The target is a DUF3081 family protein from Oceanospirillaceae, possibly a single domain of it: MNAKVYSLLKLFEIITRHGQPTSEGKALQGITVSSDADGYQLEFRSNGVRISIGFHNTYLETGESKQALSQFFKKADRLLKSYEQQRVVG

The starting binder is a nanobody, numbered sequentially along its chain: QVQLVEYGGGSVQAGGYLRLSCVASGSIISLYAMGWYRQAPGKERELVASISRRGRTYYADSVKGRFTISRDNAKNTVYLQMNSLKPEDTAVYYCAALSLERPPGYYWGQGTQVTVSS

Predicted structure:
């Protein structure tokens, strides 16, 4: 399993656990996560970015620009570091 | 965490059949999409078949019509019935689960060897 996918799976758990409910899933700091009823994939959405992790396509990312993707992964890294230090209580 | 163990691999002549089983422990398989991947020597691991949490199935073109995936949630087991086997089906077959729950992730068995001789 590639390290980027592993990090995103950890982020999915963080947002599911600590995020606010929305009509499309759970959201934390501008990142929304959701999953399908069949259990084949999970998805991240943020301004101009969509990332899907699943059974049939193990990893798919789409961004409106390289800058949008870079900004997404910087935000993801900050969230992961914040919750790994266990200093943030929901 | 779910743990997966494959059974039923072995050697068979072309045209033969095998039935693989994947027994899960540590969690219930009704929570997961389940599937079978295979890896032949020198090749990348490829998806063979999957079955969703709701029973929807998918098959790679190379096995469609010959292989059947099924699940028995009461026995916590997933099966792969392999008919009309060909030498090109020779591979290590891995059971897989995709968890969207806690923790989310891919879970893999150790694999079972299938060898089809001409």
């Amino acid at each position: 399993m590639n390290a980027k996918v592993y990090s995103l799976l950890k982020l999915f758990e963080i947002i599911t656990r600590h995020g606010q409910p929305t009509s499309e899933g759970k959201a934390l700091q501008g990142i929304t996560v959701s999953s399908d009823a069949d259990g084949y994939q999970l998805e991240f959405r943020s301004n101009g970015v969509r990332i899907s992790i699943g059974f049939h396509n193990t990893y798919l990312e789409t961004g409106e620009s390289k800058q949008a993707l870079s900004q997404f992964f910087k935000k993801a890294d900050r969230l992961l570091k914040s919750y790994e230090q266990q200093r943030v209580v929901g | 965490q779910v743990q997966l163990v494959e059974y039923g691999g072995g050697s068979v002549q072309a045209g033969g059949y095998l039935r693989l089983s994947c027994v899960a422990s540590g969690s219930i398989i009704s929570l997961y999409a389940m599937g079978w991947y295979r890896q032949a020597p020198g090749k990348e691991r490829e998806l063979v078949a999957s079955i969703s949490r709701r029973g929807r199935t998918y098959y790679a073109d190379s096995v469609k019509g010959r292989f059947t995936i099924s699940r028995d949630n009461a026995k916590n087991t997933v099966y792969l019935q392999m008919n009309s086997l060909k030498p090109e089906d020779t591979a290590v077959y891995y059971c897989a689960a995709l968890s969207l729950e806690r923790p989310p992730g891919y879970y893999w068995g150790q694999g079972t060897q299938v060898t089809v001789s001409s």

The site centres on two target loops, one running from Asp36 to Tyr40 and the other carrying Phe55, His56 and Thr58. Beside them lie strand residues, including Leu42, Ile53 and Gly54, and a helical face bearing Leu9, Phe12 and Glu13. Every structure and binding outcome here is computed rather than measured. We compare each design with the baseline, meaning the best design so far, and begin with the starting nanobody in that role.

If we test isoleucine in place of Arg54 together with methionine in place of Pro104, the design should come out far behind the baseline. In CDR2, Arg54 lies against the target's Ala37 and forms a salt bridge with its Asp38. In CDR3, Pro104 rests on the target helix. The mutant has no reliable modelled pose, so we cannot tell whether the missing charge or the loss of a rigid proline matters more.

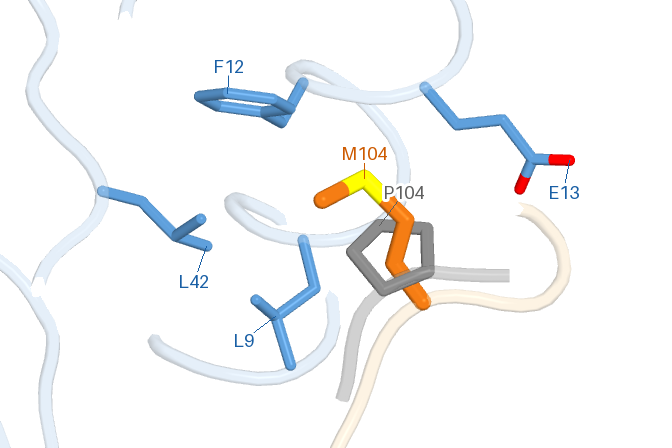
Methionine in place of Pro104 near the target's Leu9, Phe12 and Glu13, with the old side chain gray, the new one orange and target residues blue. Throughout, dashed lines are the polar contacts of just the one model drawn; only those that persist from model to model count as bonds in the text.

Phenylalanine in place of Leu98 likely makes the nanobody a much tighter binder than the baseline. The leucine, in CDR3, touches the target's Tyr40, Gly54 and Phe55. The ring keeps those contacts and extends to Gln41, Leu42 and Ile53, though the binder's Ala33 loses some packing. A broad aromatic side chain probably fills this largely hydrophobic patch more completely. This design becomes the baseline.

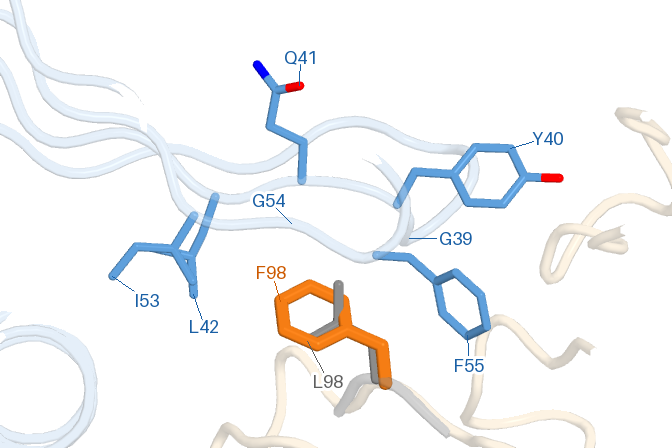
Phenylalanine in place of Leu98, among the target's Tyr40, Leu42, Ile53 and Phe55.

Versus that baseline, the design with proline in place of Ala33 and isoleucine in place of Tyr106 is probably a far weaker binder. Pro33, in CDR1, adds the target's Gly39 and Phe55 to the alanine's contact with Tyr40. But Tyr106, in CDR3, lies across the target's Ile53, Gly54 and Thr58 and hydrogen-bonds to the Gly54 backbone, whereas isoleucine reaches only Phe55. The binder's Phe98 also loses packing. Removing the ring is a plausible cause, although the proline may contribute.

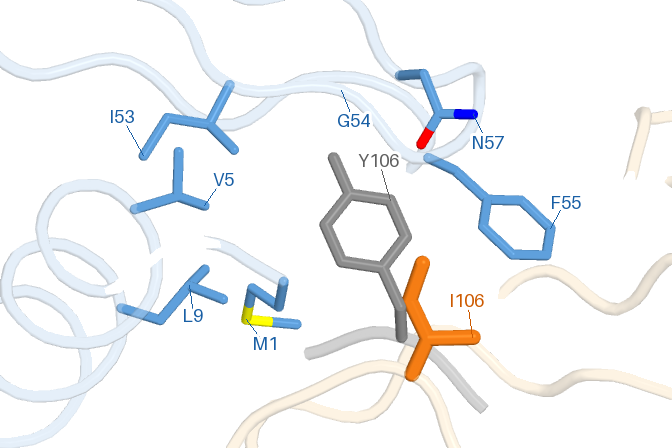
Isoleucine in place of Tyr106, near the target's Ile53, Gly54 and Phe55.

For serine in place of Ala33, the computed outcome is negative for binding. The serine keeps contact with the target's Tyr40, adds Phe55, and hydrogen-bonds to the backbone of Asp38 and Gly39. Meanwhile the binder's Arg53 stops packing against Asp38 and Gly39. The new bonds may not repay that loss and the cost of taking a hydroxyl out of water.

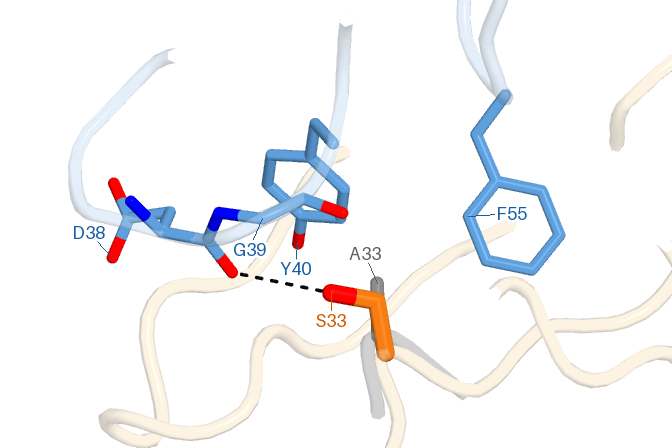
Serine in place of Ala33, with the target's Asp38, Gly39, Tyr40 and Phe55.

If we try serine in place of Tyr58, it should come out behind the baseline. This CDR2 tyrosine leans on the target's His56, while serine makes no lasting contact, and the binder's framework Leu47 also loses touch with the target's Phe55. Serine is presumably too short to cover this edge of the site.

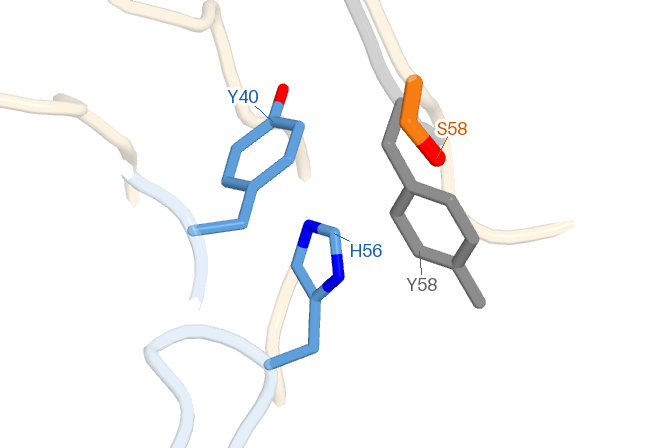
Serine in place of Tyr58, near the target's Tyr40 and His56.

Threonine in place of Ile51, with leucine in place of Pro104, likely leaves binding neither tighter nor looser. Either residue at CDR2 position 51 only grazes the target's Tyr40. Leucine covers the target's Leu9, Phe12 and Glu13 as proline does, and adds a hydrogen bond from its backbone to Glu13. The helix seems to accept another nonpolar partner, but we keep the baseline.

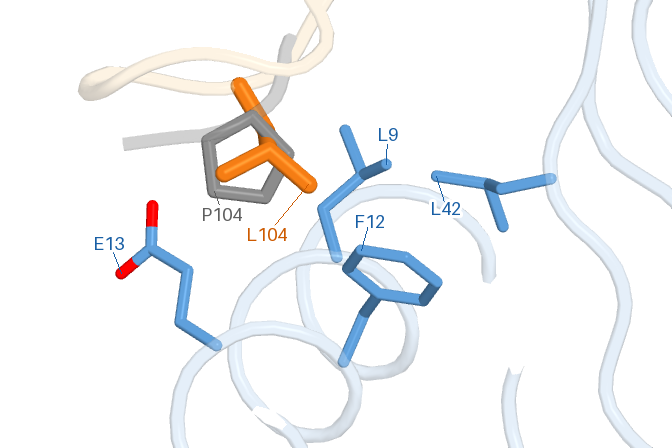
Leucine in place of Pro104, against the target's Leu9, Phe12 and Glu13.

Versus the baseline, the design with glutamate in place of Gly105 and phenylalanine in place of Tyr106 is probably much the weaker binder. Gly105, in CDR3, just brushes the target's Leu9, and Tyr106 supplies packing and its bond to the target's Gly54. No dependable pose emerges for the mutant. A charge beside a leucine, a less flexible backbone or the missing hydroxyl could each matter.

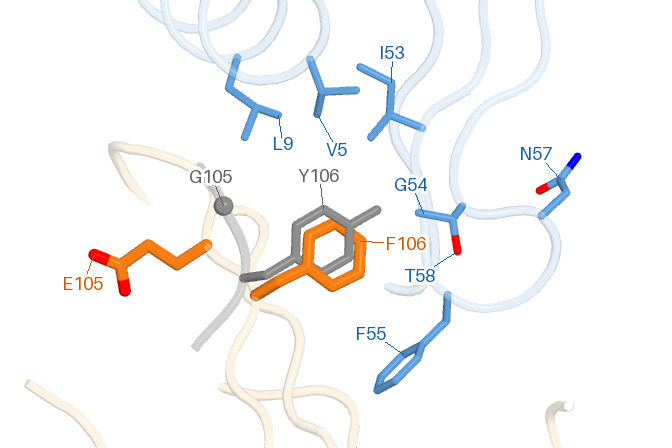
Glutamate in place of Gly105 and phenylalanine in place of Tyr106, near the target's Leu9, Ile53, Gly54 and Thr58.

With serine in place of Arg54 and leucine in place of Arg56, the computed outcome is strongly negative for binding. Both CDR2 arginines lie against the target's Asp38, and Arg56 forms a salt bridge with it. Serine offers Asp38 a hydrogen bond but gives up contact with Ala37, and leucine keeps the packing without the salt bridge. The likely lesson is that this acidic loop favors positive charge nearby.

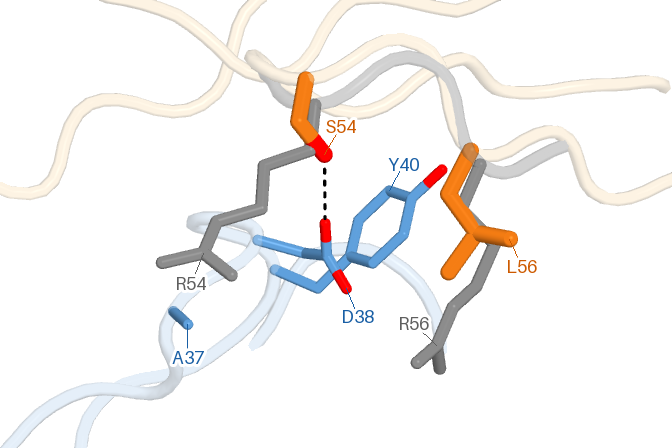
Serine in place of Arg54 and leucine in place of Arg56, around the target's Ala37, Asp38 and Tyr40.

If valine in place of Ser50 is tested with proline in place of Ala96, the design should fall far behind the baseline. Ser50, in CDR2, hydrogen-bonds to the target's Tyr40 and His56, and Ala96, at the base of CDR3, touches the target's Phe55. The mutant cannot be placed with confidence. Valine has no hydroxyl for those bonds and proline could distort the binder's backbone, so either might be responsible.

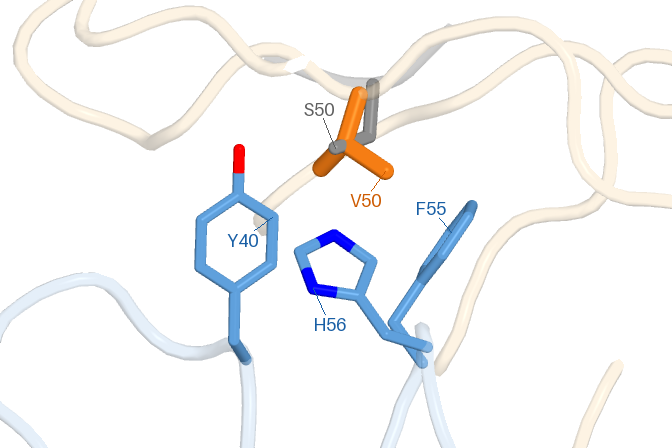
Valine in place of Ser50, laid onto the earlier design's pose, with the target's Tyr40, Phe55 and His56.

Lysine in place of Ala96, with phenylalanine in place of Tyr106, likely makes a tighter binder than the baseline. Lysine keeps the contact with the target's Phe55 and adds a hydrogen bond to its backbone. Phenylalanine loses the bond to the target's Gly54 but still covers Ile53, Gly54 and Thr58. We cannot divide the credit, but the hydroxyl looks dispensable here, which casts suspicion on Glu105 in the earlier pairing. Both mutations join Phe98 in the baseline.

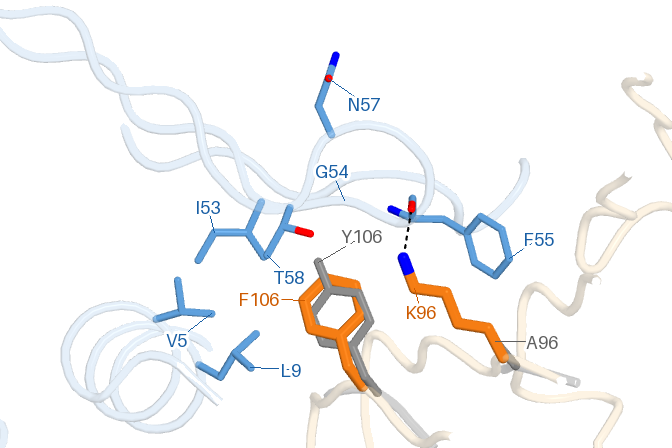
Lysine in place of Ala96 and phenylalanine in place of Tyr106, near the target's Ile53, Gly54, Phe55 and Thr58.

Versus this baseline, the design with threonine in place of Ala33 and arginine in place of Ser52 is probably a far weaker binder. Threonine touches the target's Tyr40 and Phe55 just as alanine does. In CDR2, arginine trades the serine's hydrogen bond with the target's Asp38 for a salt bridge. However, the backbone bond from position 52 to the target's Tyr40 disappears, as do the bonds from the binder's Ser50 to Tyr40 and His56. Extra bulk at either position may upset this network.

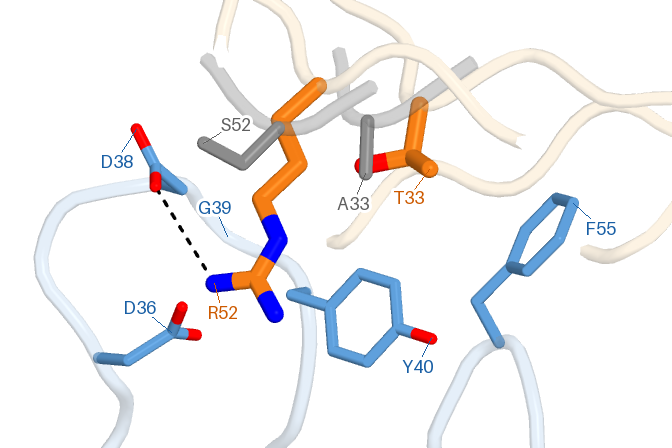
Threonine in place of Ala33 and arginine in place of Ser52, with the target's Asp38, Tyr40 and Phe55.

For asparagine in place of Gly35 plus glutamate in place of Phe98, the computed outcome is heavily negative for binding. Gly35, in CDR1, only skims the target's Phe55, while Phe98 fills the patch formed by Tyr40, Leu42, Ile53 and Phe55. There is no trustworthy mutant pose to inspect. Burying a carboxylate there would probably be costly, and asparagine may add crowding.

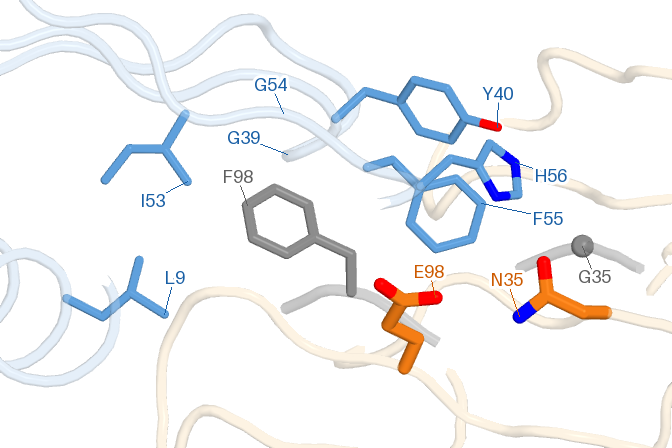
Asparagine in place of Gly35 and glutamate in place of Phe98, near the target's Tyr40, Ile53 and Phe55.

If we test asparagine in place of Pro103, it should come out level with the baseline. Both residues sit in CDR3 at the fringe of the target's Glu13, so the position probably contributes little. The proline stays.

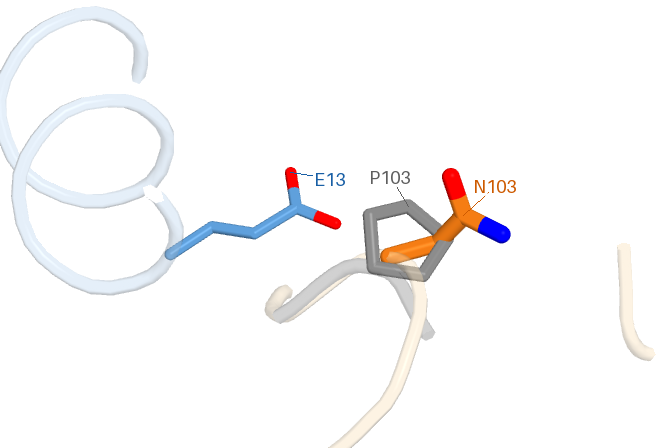
Asparagine in place of Pro103, beside the target's Glu13.

Valine in place of Ile51, with asparagine in place of Ser52, likely makes a much looser binder than the baseline. Position 51 still hardly meets the target. Asparagine preserves the serine's contacts and adds a bond to the backbone of the target's Asp38. Yet the binder's Arg53 loses its backbone bond to Asp38 and its packing on Asp38 and Gly39. The larger residue may displace its neighbor, though valine is not ruled out.

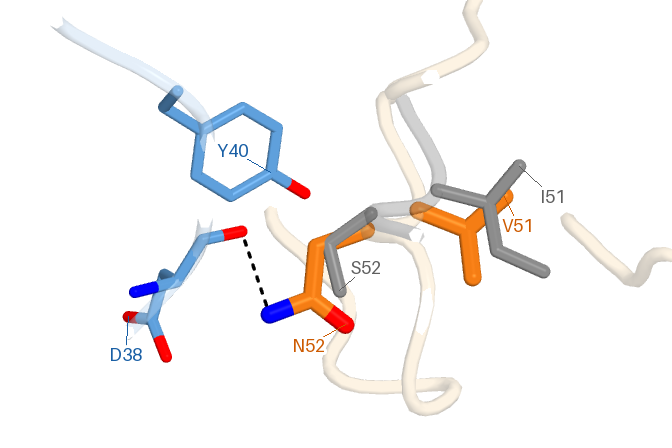
Valine in place of Ile51 and asparagine in place of Ser52, with the target's Asp38 and Tyr40.

Versus the baseline, the design with valine in place of Leu100 is probably the stronger binder. This CDR3 leucine touches the target's Ser35, Gly39 and Leu42, and valine keeps only Ser35 and Gly39. The contacts do not explain the gain, though a compact side chain may sit more easily against the loop. Val100 enters the baseline.

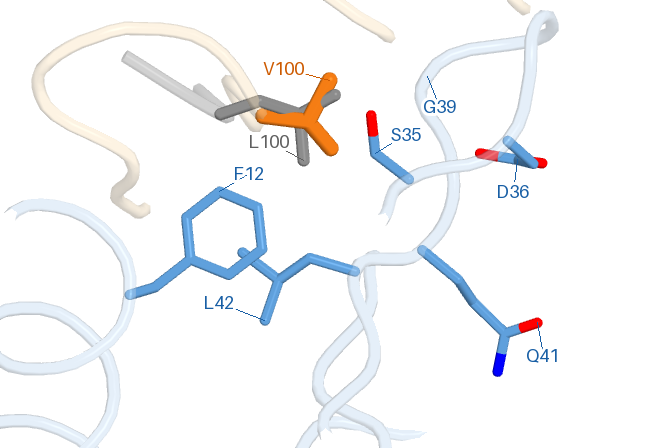
Valine in place of Leu100, near the target's Ser35, Gly39 and Leu42.

For isoleucine in place of Leu31, the computed outcome is strongly negative for binding. Neither residue, in CDR1, holds a contact with the target, so the effect appears indirect. The binder's Tyr32 gains contacts, but its Tyr37 stops packing on the target's Phe55, and its Arg53 loses bonds to the backbone of the target's Asp36 and Ala37. Branching close to the backbone may reshape CDR1.

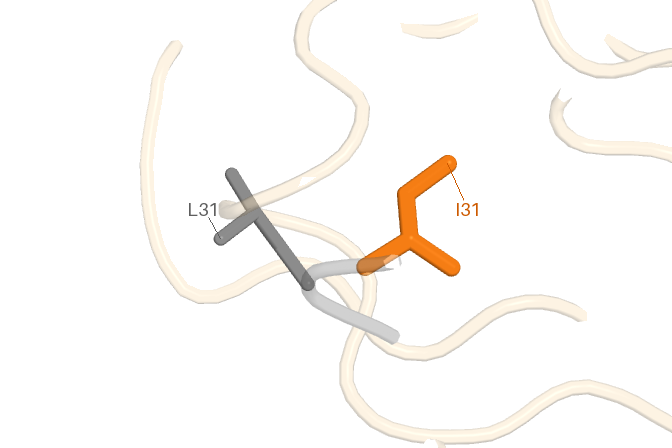
Isoleucine in place of Leu31, with the old binder laid onto the new pose and no target residue close enough to draw.

If aspartate in place of Ser52 is tested, it should come out far behind the baseline. The serine's hydrogen bond to the target's Asp38 gives way to two negative charges close together, and the binder's Arg54 and Arg56 lose their packing on Asp38. Repulsion probably compounds the difficulty of fitting a larger side chain here.

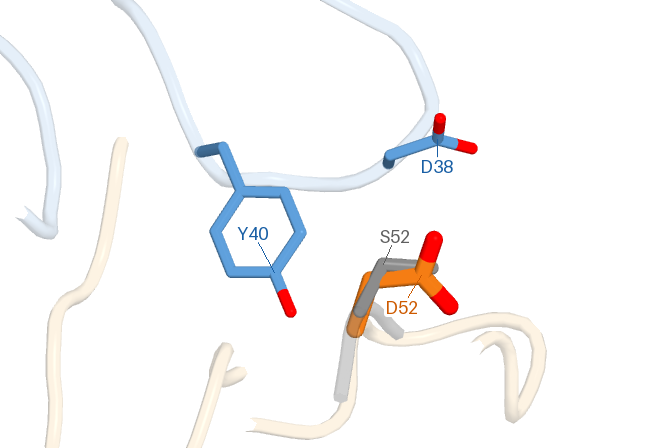
Aspartate in place of Ser52, beside the target's Asp38 and Tyr40.

Isoleucine in place of Ser52 likely makes a much looser binder than the baseline. It still touches the target's Asp38 and Tyr40, but hydrogen-bonds to neither. The binder's Ser50 also loses its bond to Tyr40, and the binder's Tyr37 its bond to the target's Phe55 backbone. With arginine, asparagine and aspartate also appearing only in poorer designs, the position seems to need both the small size and the hydroxyl of serine.

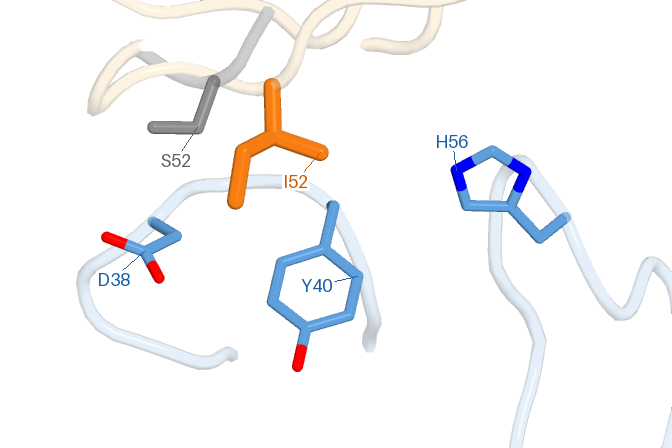
Isoleucine in place of Ser52, with the target's Asp38, Tyr40 and His56.

Versus the baseline, the design with glycine in place of Arg102 is probably an equally good binder. This CDR3 arginine hydrogen-bonds to the backbone of the target's Thr16 but sits near its positively charged Lys26. Glycine has neither interaction, so the lost bond and the relieved repulsion may cancel. Some packing by the binder's Tyr58 and Phe98 also goes. We keep the arginine.

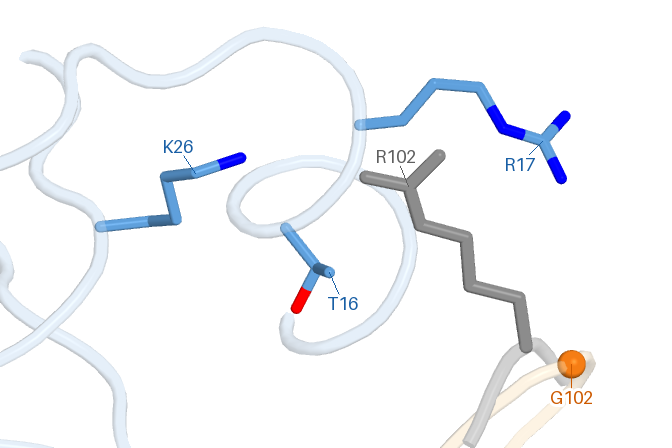
Glycine in place of Arg102, near the target's Thr16, Arg17 and Lys26.

The best design overall therefore carries Lys96, Phe98, Val100 and Phe106. It has a confidently modelled interface and is predicted to bind far better than the starting nanobody: QVQLVEYGGGSVQAGGYLRLSCVASGSIISLYAMGWYRQAPGKERELVASISRRGRTYYADSVKGRFTISRDNAKNTVYLQMNSLKPEDTAVYYCKAFSVERPPGFYWGQGTQVTVSS

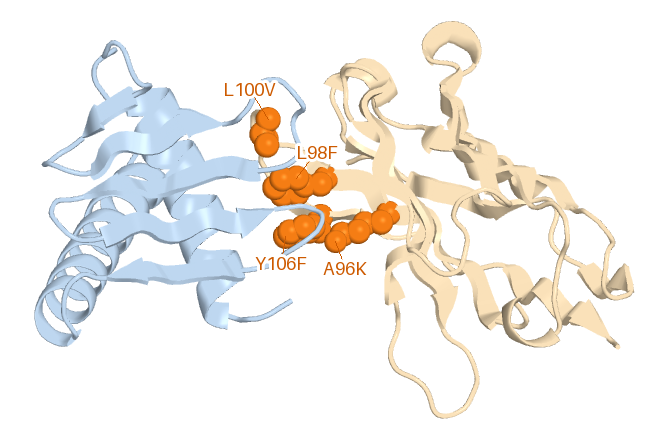
The whole final complex, with the target pale blue, the binder pale orange and side chains that differ from the start as orange spheres.

So what does this target want? The predictions favor aromatic cover for its hydrophobic patch, above all phenylalanine at binder position 98, spanning the target's Tyr40, Leu42, Ile53 and Phe55. They also favor a ring at binder position 106, over the target's Ile53, Gly54 and Thr58, and Tyr58 against the target's His56. On the binder, lysine at 96 reaches the target's Phe55 backbone, though it was tested only alongside Phe106, and compact valine is preferred to leucine at 100.

Around the target's Asp38 and Tyr40, the predictions favor small hydrogen-bonding serines at binder positions 50 and 52, with arginines at 54 and 56 to meet the negative charge. The evidence is firmest for Ser52, since the others changed only in paired mutations. Binder positions 102 to 104 look more forgiving.

The predictions argue against extra bulk or negative charge at binder position 52, against replacing Ala33 or Leu31, and more tentatively against glutamate at 98 or 105. On this target, a new hydrogen bond or salt bridge seems to be worth little if it costs the neighboring residues theirs.